A nanobody against PqqD, mutation by mutation

A glutamate at the start of a helix is the landmark of this site on PqqD, coenzyme PQQ synthesis protein D from Actinomycetes. On one side lies a patch of leucine, phenylalanine and proline, and on the other a strand and a histidine-bearing helix. The starting nanobody covers the patch with CDR2 and lays CDR3 between strand and helix.

Target: MRVQRVPADDLLVRDGETALLVDGMAVRLSELSAAIYDLTEEMVEVERLARELEAHFGAPEGSTSMDATGHAVTELLRHGVLRSDP

Starting nanobody: QVQLQESGGGLVQAGGSLRLSCAASEHIPNILGLGWFRQAPGKEREFVAAIELYVSKTYYADSVKGRFTISRDNAKRTQYLQMSSLKPEDTAVYYCAARTDVLLYTDEEDYAYWGQGTQVTVSS

The predicted pose of the binder on its target:
């Protein structure tokens, strides 16, 4: 599965917090989702995304990096922050 | 069915400290964050603190920064809110919450699981 961020109309970073303007809606990102957004400028395989997140943050507690990343991607797709290949 | 249960609330004098605890009855699958909210009488429920579980980042409302600390004990599936330098304006019912969503750590709509609340009363 490959995913890419949907281009935002605007982006604001304040006090370590990131907000996007997407389709007229303000969307505030967690640190994890902001990192995924940064890494998905181009279309990328979710498995590679999981490896890059683990390299940066280490392995998550109580889960695998692939499972945690897969879940985060699923939620970002639902919010329209990411899109996937058909 | 997952239940969250707060404990540790009570009456305390201004300047005092309390530690709130929140335990989950069972494992929450795909959990990404934990949070605390509070509601004073006649006011809307407001964000207090949150912690992201994968990246271990903490977030605080401006009104509690430097006085409150959120943490968790993974082995016990328990989160804590350490409250210090308490003020009468901290008087509220405090709710713990858990989210599986990756967006918005401060909006209550992002949290799928909620406790029943515990009263904290700070006397002057």
């Amino acid at each position: 599965m490959r995913v890419q961020r949907v281009p935002a109309d605007d982006l604001l970073v304040r006090d370590g917090e990131t907000a996007l303007l997407v389709d007229g809606m303000a969307v505030r990102l967690s640190e994890l989702s902001a990192a995924i957004y940064d890494l998905t400028e181009e279309m990328v395989e979710v498995e590679r995304l999981a490896r890059e997140l683990e390299a940066h943050f280490g392995a998550p507690e109580g889960s695998t990096s692939m499972d945690a990343t897969g879940h985060a991607v699923t939620e970002l797709l639902r919010h329209g922050v990411l899109r996937s290949d058909p | 069915q997952v239940q969250l249960q707060e404990s540790g609330g009570g009456l305390v004098q201004a300047g005092g400290s309390l530690r709130l605890s929140c335990a989950a009855s069972e494992h929450i699958p795909n959990i990404l964050g934990l949070g605390w909210f509070r509601q004073a009488p006649g006011k809307e429920r407001e964000f207090v603190a949150a912690i992201e579980l994968y990246v271990s980042k903490t977030y605080y409302a401006d009104s509690v920064k430097g006085r409150f600390t959120i943490s968790r004990d993974n082995a016990k599936r328990t989160q804590y809110l350490q409250m210090s330098s308490l003020k009468p304006e901290d008087t509220a019912v405090y709710y713990c919450a858990a989210r599986t969503d990756v967006l918005l750590y401060t909006d209550e709509e992002d949290y799928a699981y909620w406790g029943q609340g515990t009263q904290v009363t700070v006397s002057s």

Numbering is sequential along each chain, with no antibody scheme applied. All structures and mutational effects here are computed predictions, not measurements. Each step is compared with the working design, the best so far.

Step 1. Binder glutamate 52 goes to lysine and tyrosine 54 to tryptophan. In CDR2, Glu52 hydrogen-bonds to the backbone of target Glu31 and Leu32, while Tyr54 rests against target Leu32, Phe57, Pro60 and Ala68. Predicted binding falls sharply, and no reliable pose emerges. Lysine cannot accept hydrogen bonds as glutamate does, but this pair cannot tell us which mutation is responsible.

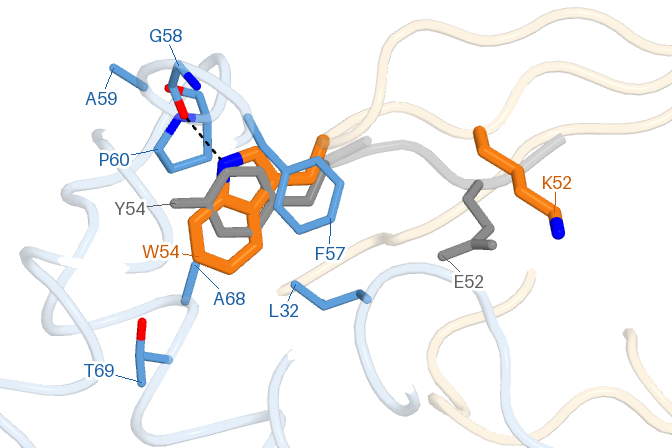
Tyrosine 54 to tryptophan and glutamate 52 to lysine near target Leu32, Phe57 and Pro60, with old side chains gray, new ones orange and target residues blue. The close-ups each come from a single predicted structure, whose polar contacts are dashed; the text follows the consensus of the predictions, so the two can differ.

Step 2. Binder threonine 106, which hydrogen-bonds from CDR3 to target Arg28, goes to serine. The mutant is predicted to be affinity-neutral and is not kept. Serine only grazes Arg28, suggesting that the original bond contributes little.

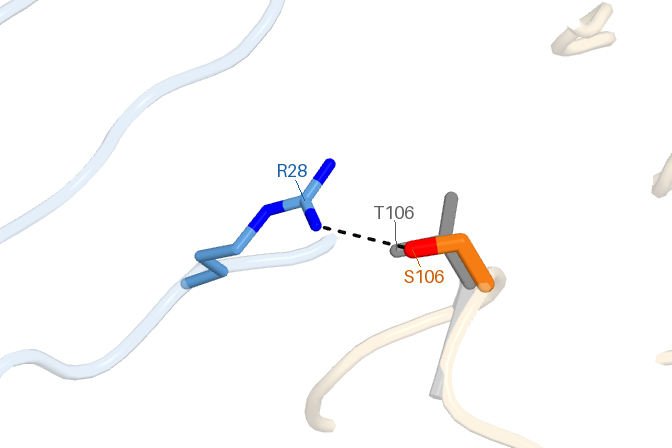
Threonine 106 to serine, beside target Arg28.

Step 3. Binder glutamate 52, which lies against target Ser30 and close to the like-charged Glu31, goes to arginine alone. The modelled complex weakens greatly and has no dependable pose. A positive charge looks attractive beside Glu31, but the first turn of a helix exposes backbone NH groups, which want an acceptor. Glutamate probably serves to cap that turn.

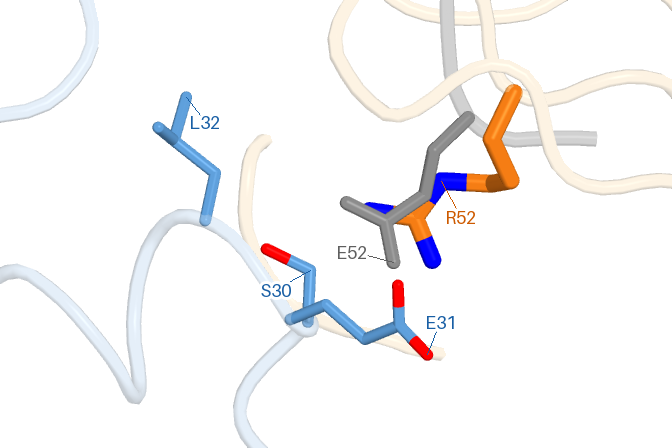
Glutamate 52 to arginine, with target Ser30, Glu31 and Leu32.

Step 4. Binder glutamate 52 goes to phenylalanine, putting a neutral ring in place of the carboxylate at the target's helix end. Predicted binding again drops steeply, with no trustworthy pose. Removing the like charge evidently does not pay for burying backbone groups without a partner.

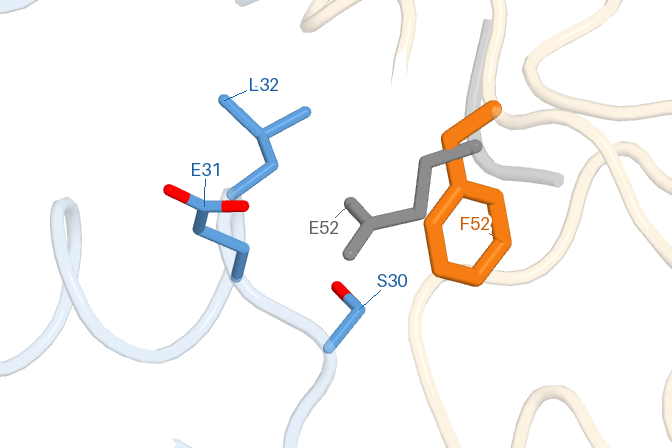
Glutamate 52 to phenylalanine, by target Ser30, Glu31 and Leu32.

Step 5. Binder tyrosine 59 goes to phenylalanine and leucine 103 to isoleucine. Tyr59, in CDR2, hydrogen-bonds to the backbone of target Glu31, and Leu103, in CDR3, nestles against target Val27, Leu29 and His79. The pair is predicted to reduce affinity. Phe59 makes no lasting contact, and Ile103 trades Leu29 for Arg28. Either could contribute.

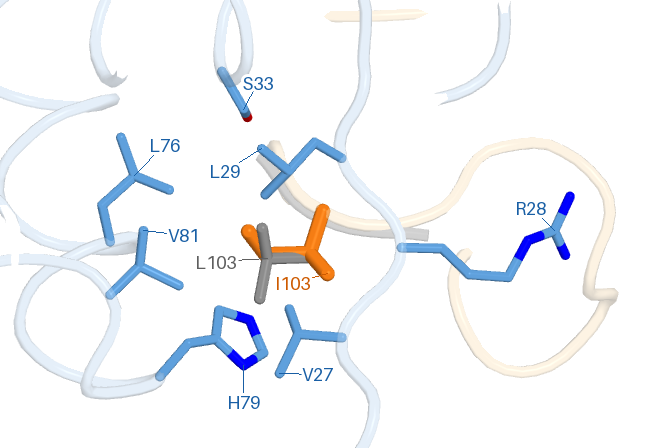
Leucine 103 to isoleucine, among target Val27, Arg28, Leu29 and His79.

Step 6. Binder tyrosine 59 goes to phenylalanine alone, removing just the hydroxyl that reaches the target backbone. The computed complex weakens. The ring again finds no steady partner, and a new salt bridge from binder Lys57 to target Glu31 does not compensate. The hydroxyl appears useful, and its loss could account for step 5.

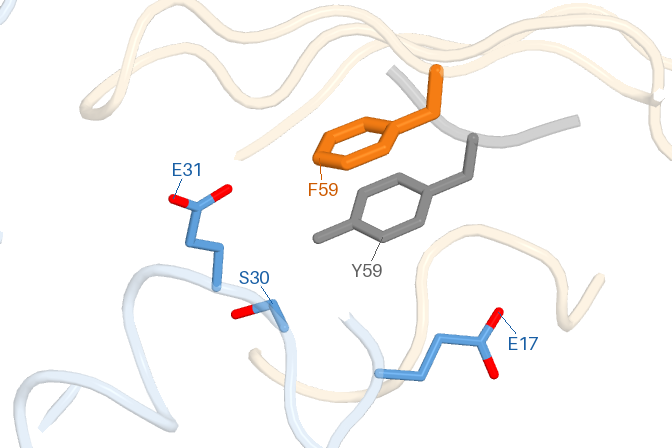
Tyrosine 59 to phenylalanine, near target Glu17, Ser30 and Glu31.

Step 7. Binder glutamate 52, at the target's helix end, goes to aspartate, and valine 102 to threonine. Val102, in CDR3, sits against target Ala72, Glu75 and Leu76, with its backbone bonded to Ser30 and Ser33. Predicted binding goes sharply down. Asp52 holds no steady contact, while Thr102 adds a hydrogen bond to Ser33 but leaves Glu75. Aspartate may be too short to cap the helix, though a hydroxyl beside Leu76 could also be costly.

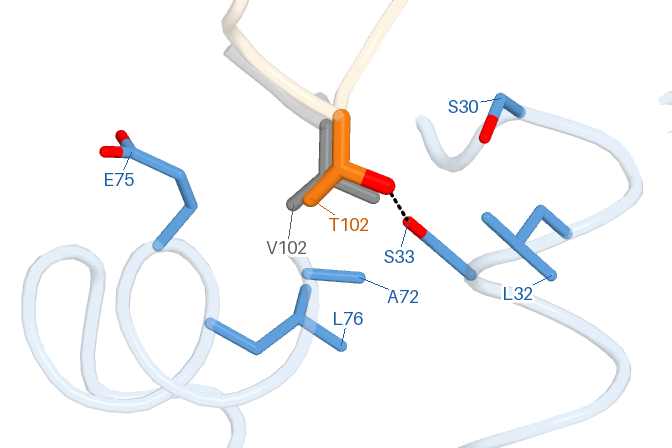
Valine 102 to threonine, with target Ser33, Ala72, Glu75 and Leu76.

Step 8. Binder tyrosine 54 goes to leucine and leucine 104 to alanine. Tyr54 covers the target's hydrophobic patch, while Leu104, in CDR3, lies against target Arg28 and pairs with it backbone to backbone. The mutant is predicted to be strongly affinity-reducing, and no convincing pose forms. Both side chains shrink, so lost packing is plausible at either site.

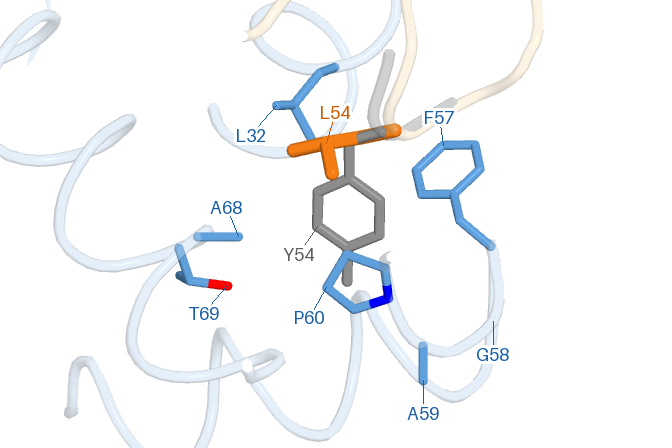
Tyrosine 54 to leucine, at target Leu32, Phe57, Pro60 and Ala68.

Step 9. Binder tyrosine 59, bonded to the backbone of target Glu31, goes to methionine, and leucine 103, against target Val27, Leu29 and His79, goes to proline. With both, the modelled complex weakens. Met59 merely brushes target Glu17, and Pro103 loses Leu29. The missing hydroxyl fits step 6, leaving proline's own effect uncertain.

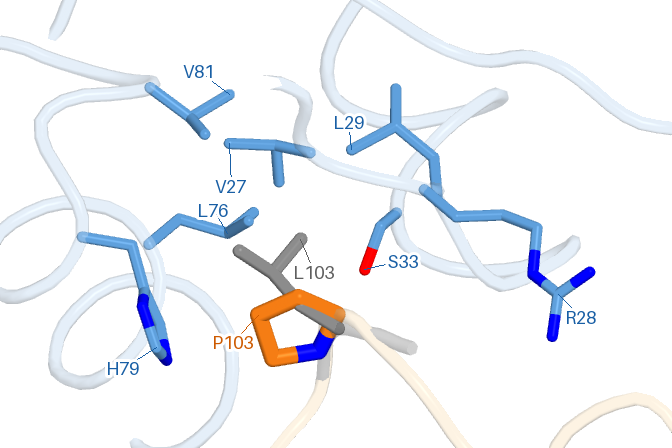
Leucine 103 to proline, near target Val27, Leu29 and His79.

Step 10. Binder tyrosine 59 goes to tryptophan and aspartate 101 to asparagine. Tyr59 supplies the bond to the target's Glu31 backbone. Asp101, in CDR3, forms a salt bridge with target Arg78 and a hydrogen bond with His79, despite nearby Glu75. Predicted binding declines steeply. Trp59 leans on target Glu17 instead, and Asn101 keeps only a glancing touch on Glu75. Losing polar anchors in both loops probably explains the drop, in unknown proportions.

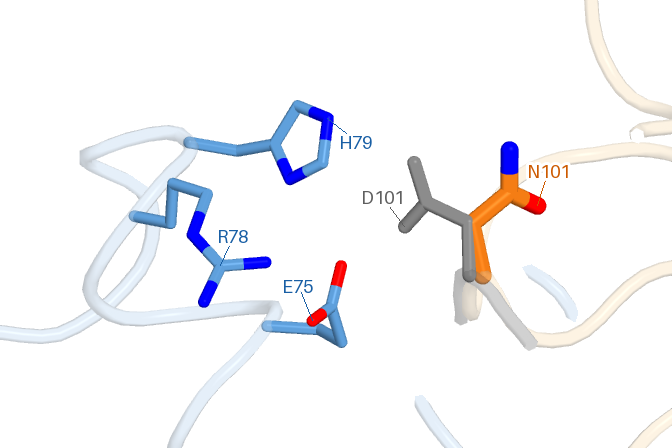
Aspartate 101 to asparagine, beside target Glu75, Arg78 and His79.

Step 11. Binder tyrosine 54, against target Leu32, Phe57, Pro60 and Ala68, goes to tryptophan alone. The mutant is predicted to enhance affinity and becomes the working design. Trp54 keeps those neighbors, reaches target Leu53 and Ser65, and hydrogen-bonds to the backbone of Gly58. The indole seems to fill the patch better while offering an NH to its rim. That points to Lys52 as the trouble in step 1.

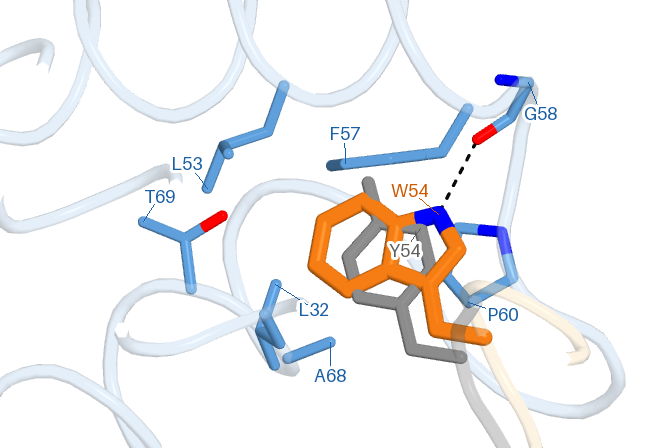
Tyrosine 54 to tryptophan, with target Leu32, Leu53, Phe57, Gly58 and Pro60.

Step 12. Binder asparagine 30, which rests on target His71 from CDR1, goes to aspartate. The computed complex holds much as before, and the mutation is not adopted. Asp30 makes the same contact, so the added charge seems to matter little.

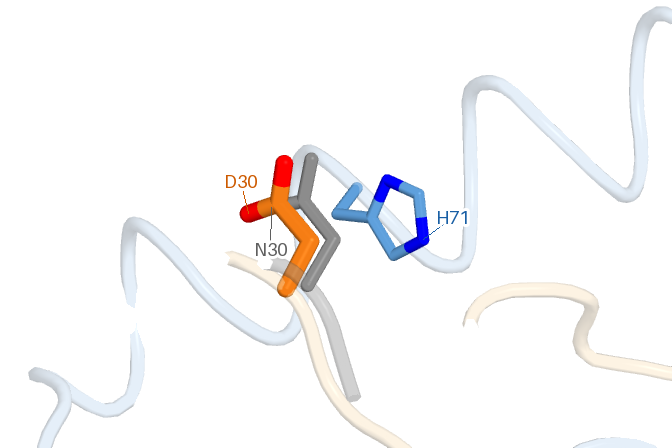
Asparagine 30 to aspartate, next to target His71.

Step 13. Binder aspartate 107, a CDR3 residue with no steady target contact, goes to proline. Predicted binding hardly moves, and the working design stands. Proline also stays clear of the target. Binder Tyr105 loses its hydrogen bond to target Glu17, apparently at little cost.

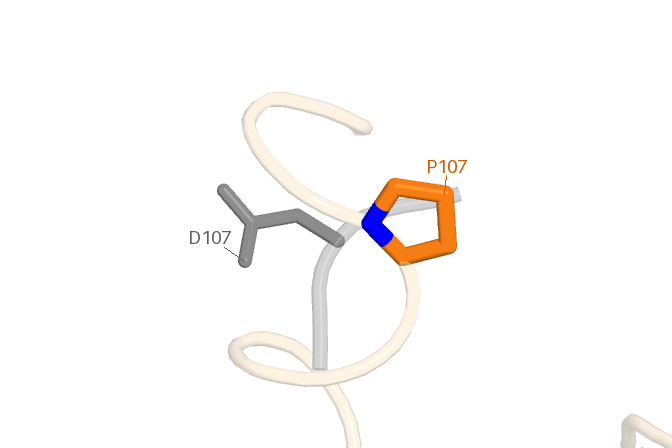
Aspartate 107 to proline, with no target residue close enough to draw.

Step 14. Binder threonine 106, now only brushing target Arg28, goes to arginine. This mutant is predicted to be affinity-neutral and is set aside. Arg106 forms a salt bridge with target Glu17 but approaches the positive Arg28, so attraction and repulsion may cancel.

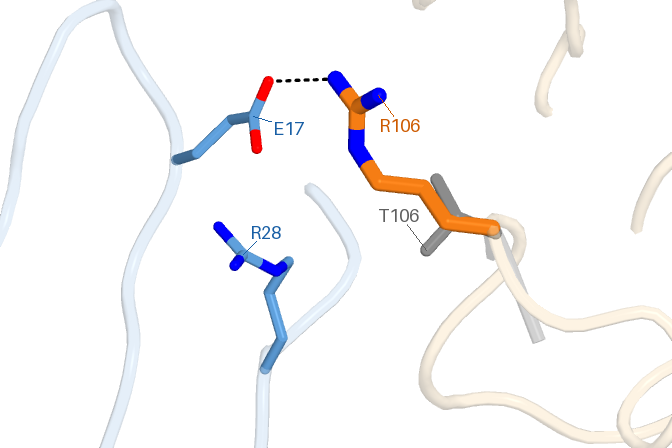
Arginine in place of threonine 106, with target Glu17 and Arg28.

Step 15. Binder arginine 99, in CDR3 and without a steady target contact, goes to serine. The modelled complex strengthens, and Ser99 joins Trp54 in the working design. Serine has no steady contact either, but binder Glu52 gains a hydrogen bond to target Ser30, and binder Tyr105 moves from target Glu17 onto Ser30. Binder Tyr59 loses its backbone bond, and Leu103 leaves target Leu29. These contacts do not readily explain the gain, which may come from the loop settling differently.

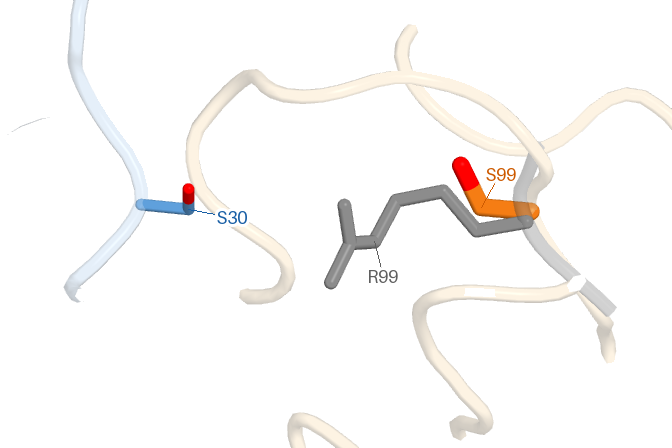
Arginine 99 to serine, with target Ser30.

Step 16. Binder valine 55 goes to threonine and aspartate 110 to glutamine. Val55, in CDR2, touches target Glu31, Leu32 and Phe57, whereas Asp110, in CDR3, has no steady contact. Predicted binding rises, and both mutations are kept. Thr55 preserves the packing and adds a hydrogen bond to Glu31, while Gln110 stays off the target. The salt bridges from binder Lys57 and Arg72 to target Glu31 and Glu61, respectively, are lost. A valine-shaped residue with a hydroxyl suits this polar edge, but neither mutation is tested alone.

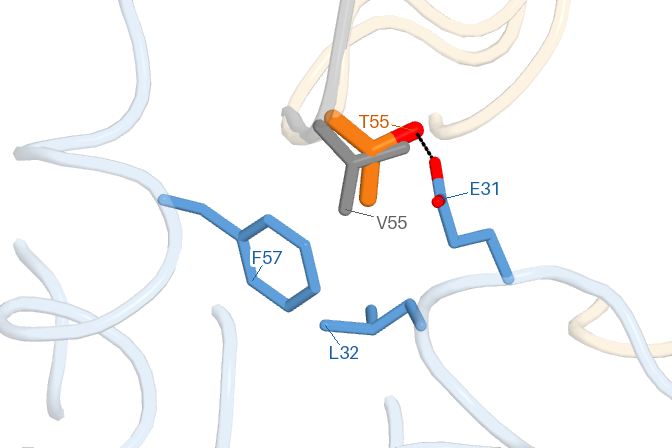
Valine 55 to threonine, against target Glu31, Leu32 and Phe57.

The best design carries tyrosine 54 to tryptophan, valine 55 to threonine, arginine 99 to serine and aspartate 110 to glutamine. Its interface is modelled with confidence, and it is predicted to bind far better than the start.

Final nanobody: QVQLQESGGGLVQAGGSLRLSCAASEHIPNILGLGWFRQAPGKEREFVAAIELWTSKTYYADSVKGRFTISRDNAKRTQYLQMSSLKPEDTAVYYCAASTDVLLYTDEEQYAYWGQGTQVTVSS

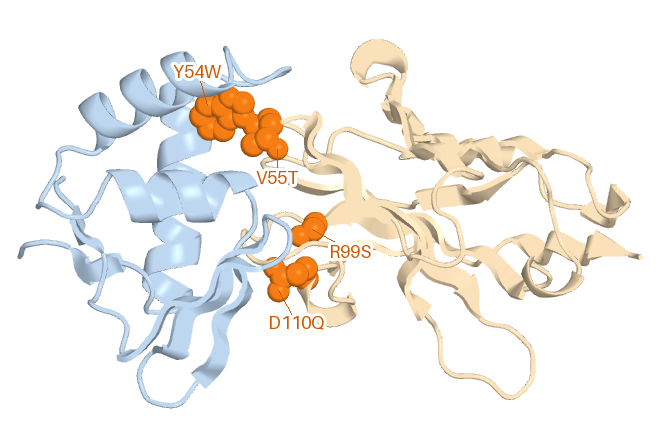
The final complex, with the target pale blue, the binder pale orange and the side chains that differ from the start as orange spheres.

The predictions favor, most clearly, glutamate at binder position 52 to meet the backbone of target Glu31 and Leu32, and tryptophan at 54 to fill the neighboring hydrophobic patch. They also favor serine over arginine at 99, and threonine at 55 together with glutamine at 110. Tyrosine is preferred at 59, although its hydrogen bond is absent from the final model.

In CDR3, the favored design keeps binder Asp101 facing target Arg78 and His79, nonpolar side chains at 102 to 104, and backbone bonds to target Arg28, Ser30 and Ser33. Positions 101 to 104 are changed only in pairs with other sites, so their individual needs are less certain. Binder positions 30, 106 and 107 tolerate the substitutions tried. The predictions argue against a positive or aromatic residue at 52, and against designs that shorten that glutamate, shrink 54 and 104 together, or give up the polar groups at 59 and 101.